The target is an ImmA/IrrE family metallo-endopeptidase from Clostridium.

Target sequence: MLNHINILGINYKIKYLNDLIERENLYGEIDYHKQTIRIDESMRRDRKVRTLIHEILHGIMESLGYNDINCDEEKIQNISNALYLLLENNPKLLSLFSLR

Starting binder sequence: METAKEIVERYNSDPEFKAMHDIMYKYGKNVMDFRKSLRRLGYKGLTLEDVEYVYDYVKEQNQ

Predicted starting complex, target first:
Amino acid sequence: MLNHINILGINYKIKYLNDLIERENLYGEIDYHKQTIRIDESMRRDRKVRTLIHEILHGIMESLGYNDINCDEEKIQNISNALYLLLENNPKLLSLFSLR
Amino acid sequence: METAKEIVERYNSDPEFKAMHDIMYKYGKNVMDFRKSLRRLGYKGLTLEDVEYVYDYVKEQNQ
Repeated sequence: MLNHINILGINYKIKYLNDLIERENLYGEIDYHKQTIRIDESMRRDRKVRTLIHEILHGIMESLGYNDINCDEEKIQNISNALYLLLENNPKLLSLFSLR
Repeated sequence: METAKEIVERYNSDPEFKAMHDIMYKYGKNVMDFRKSLRRLGYKGLTLEDVEYVYDYVKEQNQ
């Protein structure tokens, strides 16, 4: 599983926790101050990836200063779902970045 | 509660922080949405009462 990600020049550490849902009622959570992304470990892999993309999108919008979009969980969820499906259905898109 | 008052002080003194929360209120976001947003900004350990205090203050400013 991915452990670090650079979002627009800012490095985030990704932590997988067994009790995030139980303790905080959250599937995942970005923290801009600590530069961490927490993901609940108990979820299936596809759910973890969808949750990770959701939190990454918050990170992107925060860095861009798009507070109106970033405060709208429904739009963040809808955009992140669209991005998940785009990437899942078009694996050759990611292959473009390998240059091999 | 002391943390809630610190957040309200920031709301009153930081125009960007104010604008963010005014936008959230105007878009119909609820107390739990405020909790999630505040946690992303580093405010952990807020009780429901703390978040409700902040939410109610922002609501009053936007009447």

Nothing was measured in the laboratory, and every structure and outcome described here is a computational prediction.

The first step combined E16M, in the binder's second helix, with R40Q, in its third, and scored below the starting design. Each mutation removed a charge, but the model placed neither sequence reliably on the target, so no contact could explain the decline.

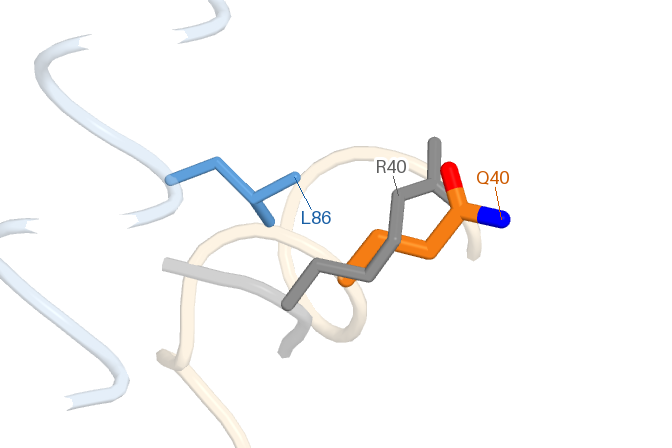
R40Q and target Leu86, with the old binder overlaid on the new pose; close-ups show old side chains in gray, new ones in orange and target residues in blue. Dashes in these pictures mark polar contacts in a single prediction; the text goes by what most predictions agree on, which may be fewer bonds.

R39Q, which exchanged a positive side chain in the third helix for a neutral amide, gave a poorer predicted binder. The binding mode stayed uncertain, and the starting design remained the parent sequence.

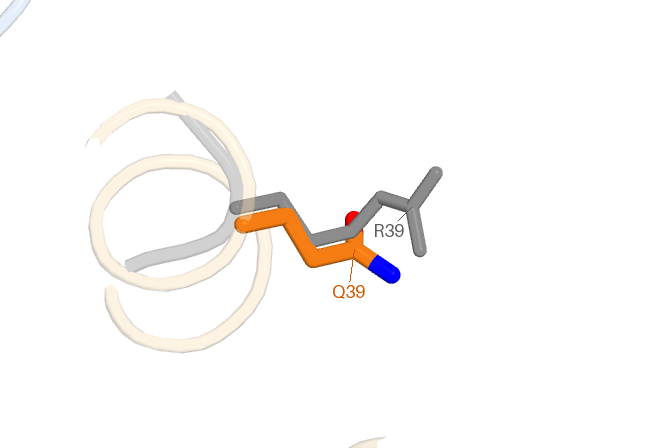
R39Q, with the old binder overlaid on the new pose and no target residue close enough to draw.

With E16Q and R35K, the binder was less likely to bind, by the model. One mutation neutralized an acid and the other kept a positive charge, but without a dependable pose neither could be tied to an interaction.

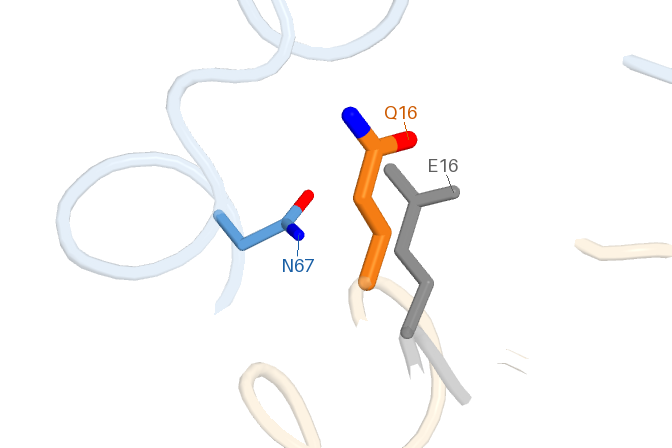
E16Q, shown with target Asn67.

R40S together with K44E lowered the predicted affinity. The pair removed a positive charge from the third helix and reversed another in the following loop. The binder still had no settled position on the target.

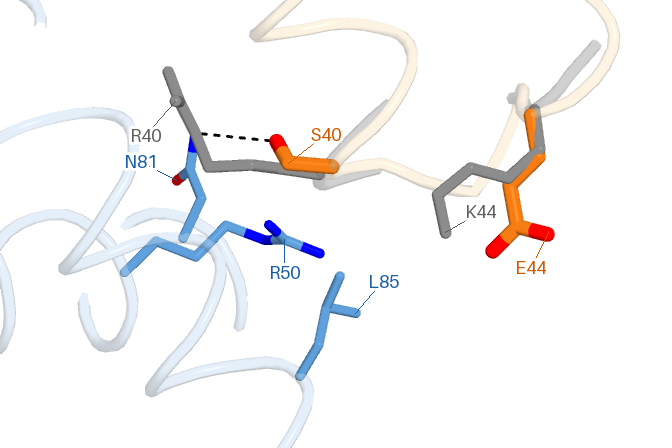
R40S and K44E with target Arg50, Asn81 and Leu85, the old binder overlaid on the new pose.

L38V, in the third helix, scored far above the starting design and became the parent sequence. The model now placed the binder with confidence, although Val38 itself made no lasting contact with the target. The effect was presumably indirect: the smaller side chain may have changed how the helices fitted together and presented their neighboring residues.

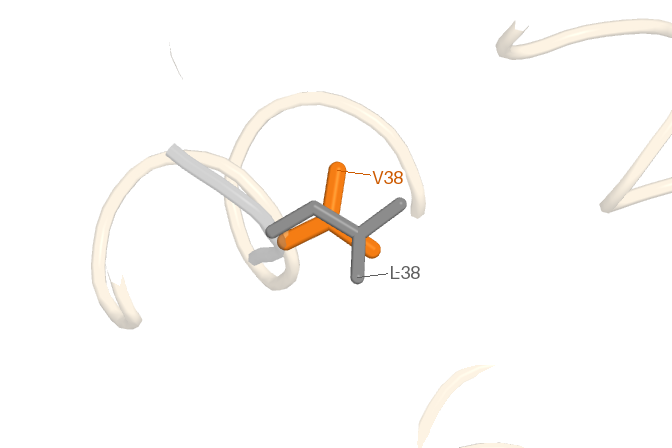
L38V, with no target residue close enough to draw.

The next step paired Y27L with K44R and left the predicted affinity essentially unchanged, so neither was kept. Leu27, in the second helix, lay against target Asp68 as the tyrosine had, and also reached Asp72. Arg44 preserved the lysine's salt bridges to target Glu29 and Asp31, as suited another long, positive side chain. Elsewhere, binder Arg40 lost its packing on target Ile30 and its backbone hydrogen bond to Tyr32, and binder Leu41 left Tyr32.

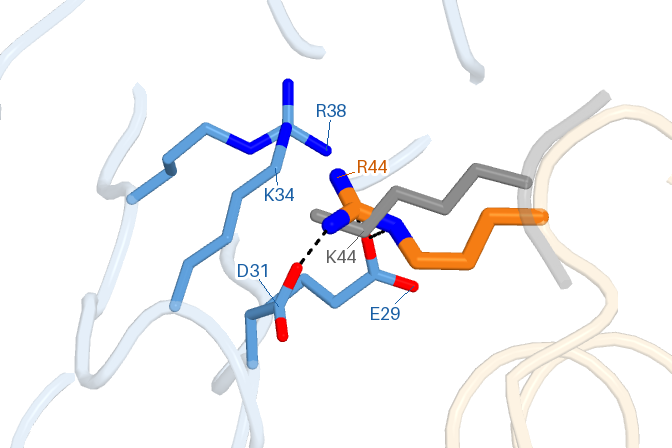
K44R with target Glu29, Asp31, Lys34 and Arg38.

The K36E variant was predicted to bind far more weakly. Lys36, in the binder's third helix, had rested against target Leu26 and Glu73, and with glutamate there the pose became unreliable. Repulsion between the new carboxylate and Glu73 was a likely cause.

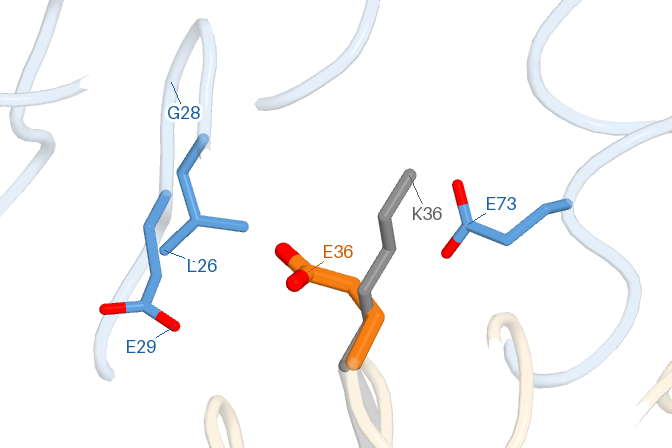
K36E overlaid on the earlier pose, with target Leu26, Gly28, Glu29 and Glu73.

I23F, in the second helix, scored below the parent sequence. The isoleucine had packed against target Asn67 and Cys71, whereas the phenylalanine kept Asn67 but traded Cys71 for Asp68. A compact aliphatic group apparently fitted beside the cysteine better than a broad aromatic ring.

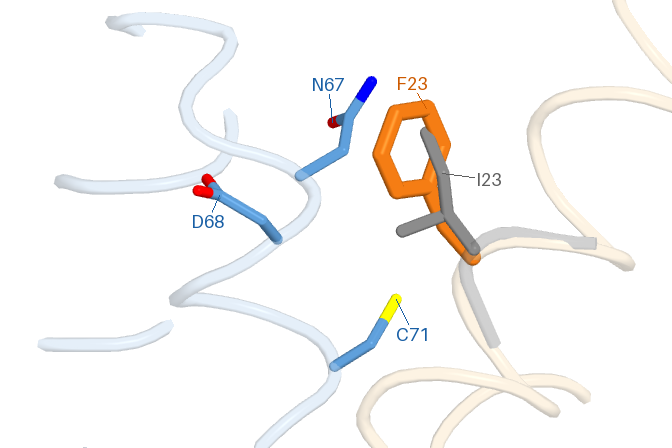
I23F with target Asn67, Asp68 and Cys71.

M32N and R40L, both in the third helix, produced a much poorer predicted binder, whose placement was uncertain. Met32 had only grazed target Asn25. Arg40, in contrast, had packed against target Ile30, Tyr32 and His58, formed a salt bridge with Glu73, and hydrogen-bonded to His58 and the backbones of Tyr32 and Asn70. Leucine could supply none of the polar side-chain interactions, making R40L the likelier cause, though this step did not separate the mutations.

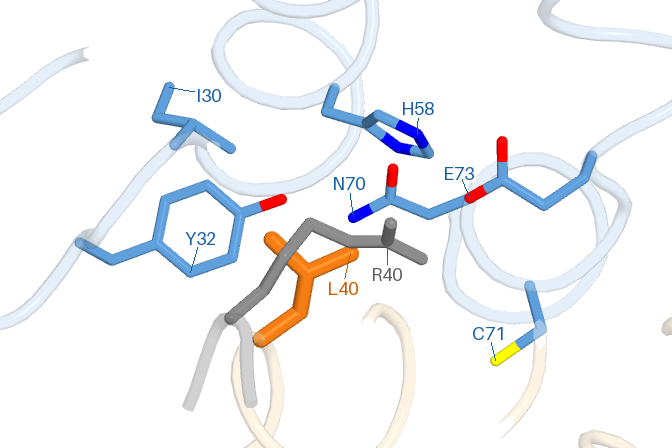
R40L with target Ile30, Tyr32, His58, Asn70, Cys71 and Glu73.

K36R scored about level with the parent sequence and was not retained. Arginine lay against target Leu26 and Glu73 just as lysine had. Taken with K36E, this suggested that the site called for a long, positive side chain, with little preference between the two.

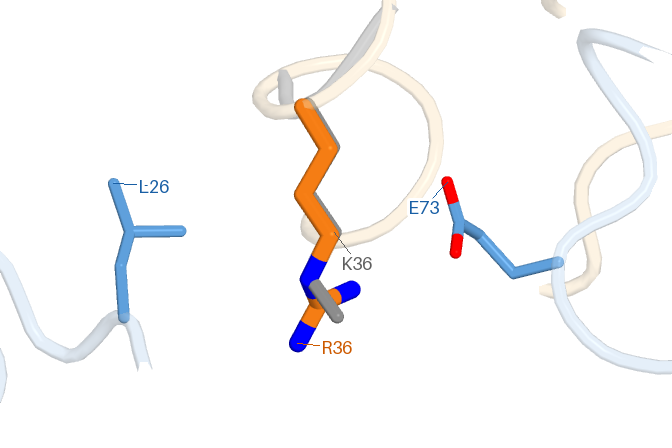
K36R with target Leu26 and Glu73.

When H21F and L41M were introduced together, the binder was predicted to bind more tightly, and both were carried forward. The contacts did not explain the gain. Position 21, in the second helix, had no persistent target contact before or after. In the third helix, Leu41 had packed on target Tyr32, while Met41 only brushed Tyr32 and His33. Binder Lys44 also lost its salt bridge to target Glu29 and its packing on Asp31.

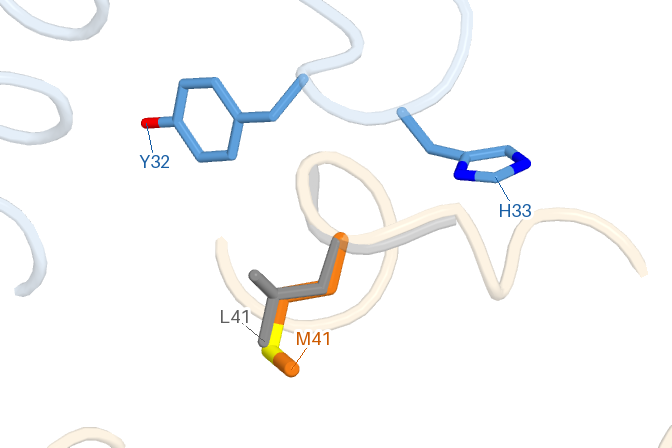
L41M with target Tyr32 and His33.

Predicted affinity fell sharply with D33A and R35M in the third helix. Asp33 had packed against target Glu73, but alanine made only glancing contact with it and Cys71. Methionine could not reproduce the hydrogen bond from Arg35 to the backbone of target Glu24, and binder Lys36 slipped off target Leu26. New salt bridges, from binder Lys29 to target Asp72 and binder Lys44 to target Glu29, evidently did not compensate.

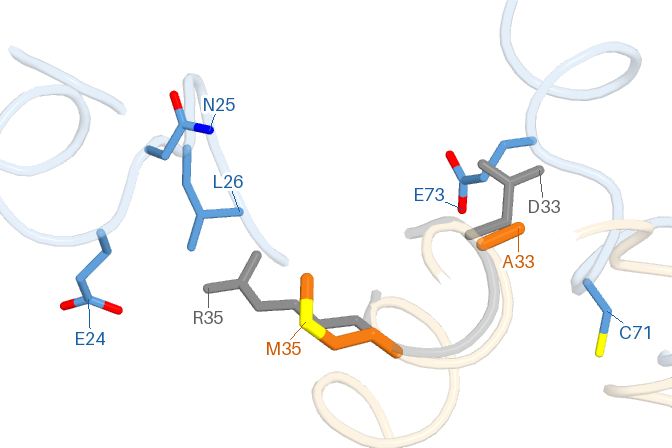
D33A and R35M with target Glu24, Asn25, Leu26, Cys71 and Glu73.

D33N with R35N likewise scored far below the parent sequence. Asn33 kept the packing on target Glu73, but the short Asn35 lost the hydrogen bond to Glu24. Binder Lys36 again left Leu26, and the same salt bridges appeared. The shared losses pointed to the reach and hydrogen bonding of Arg35, although both steps also removed the charge of Asp33, which may have mattered.

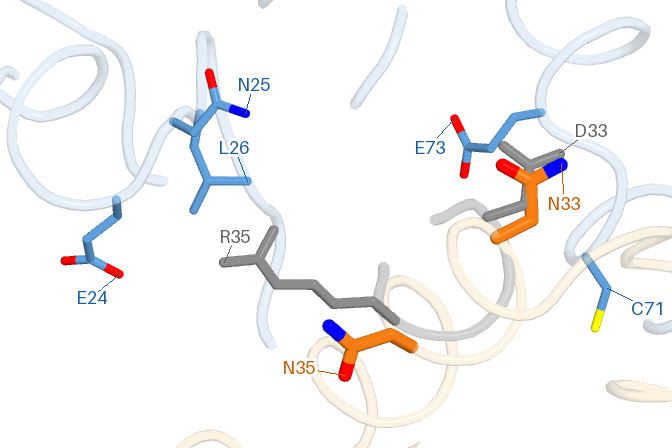
D33N and R35N with target Glu24, Asn25, Leu26, Cys71 and Glu73.

S37V, also in the third helix, made the binder far less likely to bind, by the model. Serine had scarcely reached target Cys71, whereas valine packed against it, and binder Arg40 and Lys44 gained contacts as well. These additions did not account for the outcome. Possibly the branched side chain crowded a tight space or suited the helix poorly.

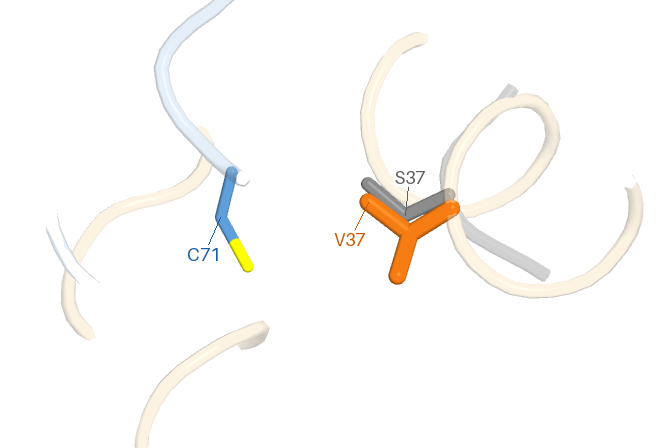
S37V with target Cys71.

The combination of M41Q and K44H made no appreciable difference to predicted binding and was set aside. Gln41 packed on target Tyr32, which methionine had only brushed. In the loop, His44 replaced the lysine's salt bridge to target Asp31 with hydrogen bonds to Asp31 and Arg38. Losing that attraction may have been balanced by removing a positive charge near target Lys34 and Arg38.

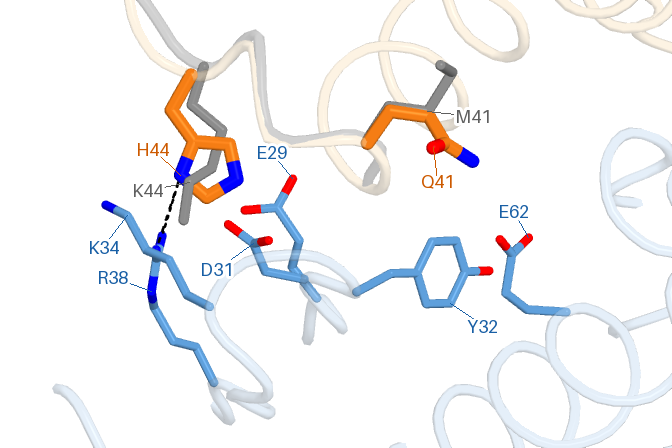
M41Q and K44H with target Glu29, Asp31, Tyr32, Lys34, Arg38 and Glu62.

K18R in the second helix and D50E in the fourth gave a better predicted binder, which became the parent sequence. Both preserved charge, and neither position engaged the target steadily before or after. Binder Lys36, however, gained a salt bridge to target Glu73, while Lys44 regained one to Glu29 and was no longer close to target Lys34. This improved charge pairing may have outweighed the loss of Arg40's packing on Ile30 and its backbone hydrogen bond to Tyr32.

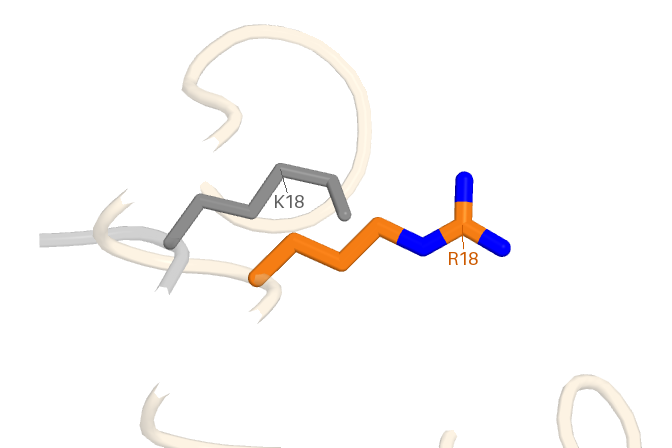
K18R, with no target residue close enough to draw.

Y27P was predicted to bind much more weakly than this parent sequence. Tyr27 had covered target Asp68 and Cys71, and proline held neither. Binder Ile23 shifted from Asn67 to Asp68 and Asp72, and binder Asp33 and Lys36 lost their packing on Glu73. Proline, which lacks a backbone NH, probably distorted the end of the second helix. Leucine had been tolerated here alongside K44R, so the missing aromatic ring seemed an insufficient explanation.

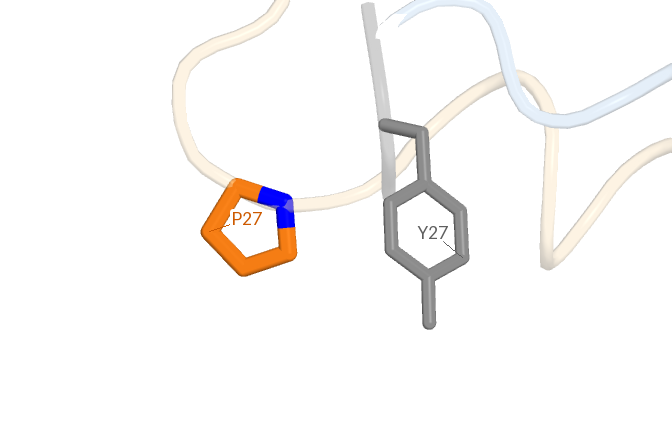
Y27P, with the old binder overlaid on the new pose and no target residue close enough to draw.

G28V, in the adjoining loop, scored far below the parent sequence. Valine packed on target Cys71, which glycine had only skimmed, but binder Ile23 and Tyr27 lost their contact with that cysteine, and the salt bridge between binder Lys36 and target Glu73 broke. Binder Arg35 and Arg40 gained interactions without rescuing the design. The added bulk seemed to displace better-placed neighbors, and the loop may also have needed glycine's backbone freedom.

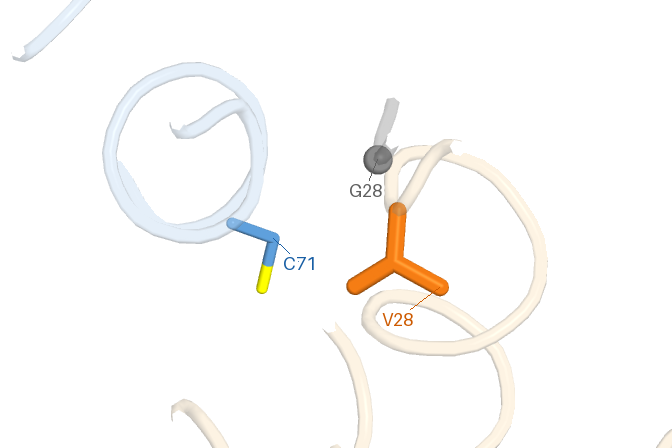
G28V with target Cys71.

With R40E, predicted affinity was far lower, and the model no longer settled on a pose. Arg40 had packed on target Tyr32 and His58, hydrogen-bonded to His58 and the Asn70 backbone, and paired with Glu73. Glutamate could not donate those hydrogen bonds and would probably have repelled Glu73. This single mutation showed the model's dependence on position 40, in keeping with the earlier step containing R40L.

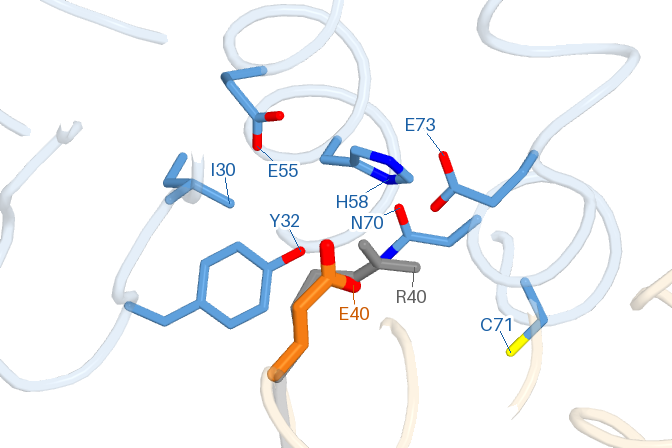
R40E overlaid on the earlier pose, with target Ile30, Tyr32, Glu55, His58, Asn70, Cys71 and Glu73.

The best design carried K18R, H21F, L38V, L41M and D50E. It scored far above the start and had a confidently predicted interface.

Final binder sequence: METAKEIVERYNSDPEFRAMFDIMYKYGKNVMDFRKSVRRMGYKGLTLEEVEYVYDYVKEQNQ

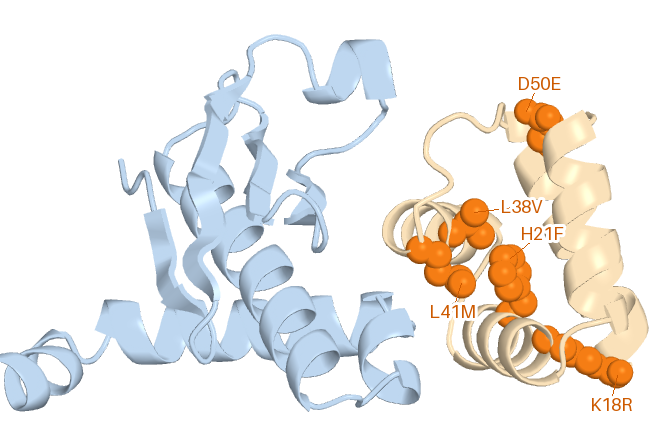
The final complex, with the target in pale blue, the binder in pale orange and side chains that differ from the start as orange spheres.

Against this target, the predictions favored long, positive side chains along the binder's third helix. Arg40 was central, linking target Tyr32, His58, Asn70 and Glu73. Position 36 accepted lysine or arginine against Leu26 and Glu73, Arg35 bonded to the backbone of Glu24, and Arg39 formed salt bridges with Glu24 and Glu29. Binder Asp33 packed beside Glu73, though its role was never isolated. Lys44 paired with target Glu29 and Asp31, but arginine and histidine were each tolerated there alongside another mutation.

The second helix supplied a largely hydrophobic face, with Met20, Ile23, Met24 and Tyr27 covering target Asn67, Asp68 and Cys71. Near that cysteine the model preferred small residues at binder positions 28 and 37. It disfavored valine at either, phenylalanine at 23, proline at 27 and glutamate at 36 or 40. The largest predicted gain came from Val38, which had no steady target contact, suggesting that the residues supporting the binding face deserve as much attention as those on it.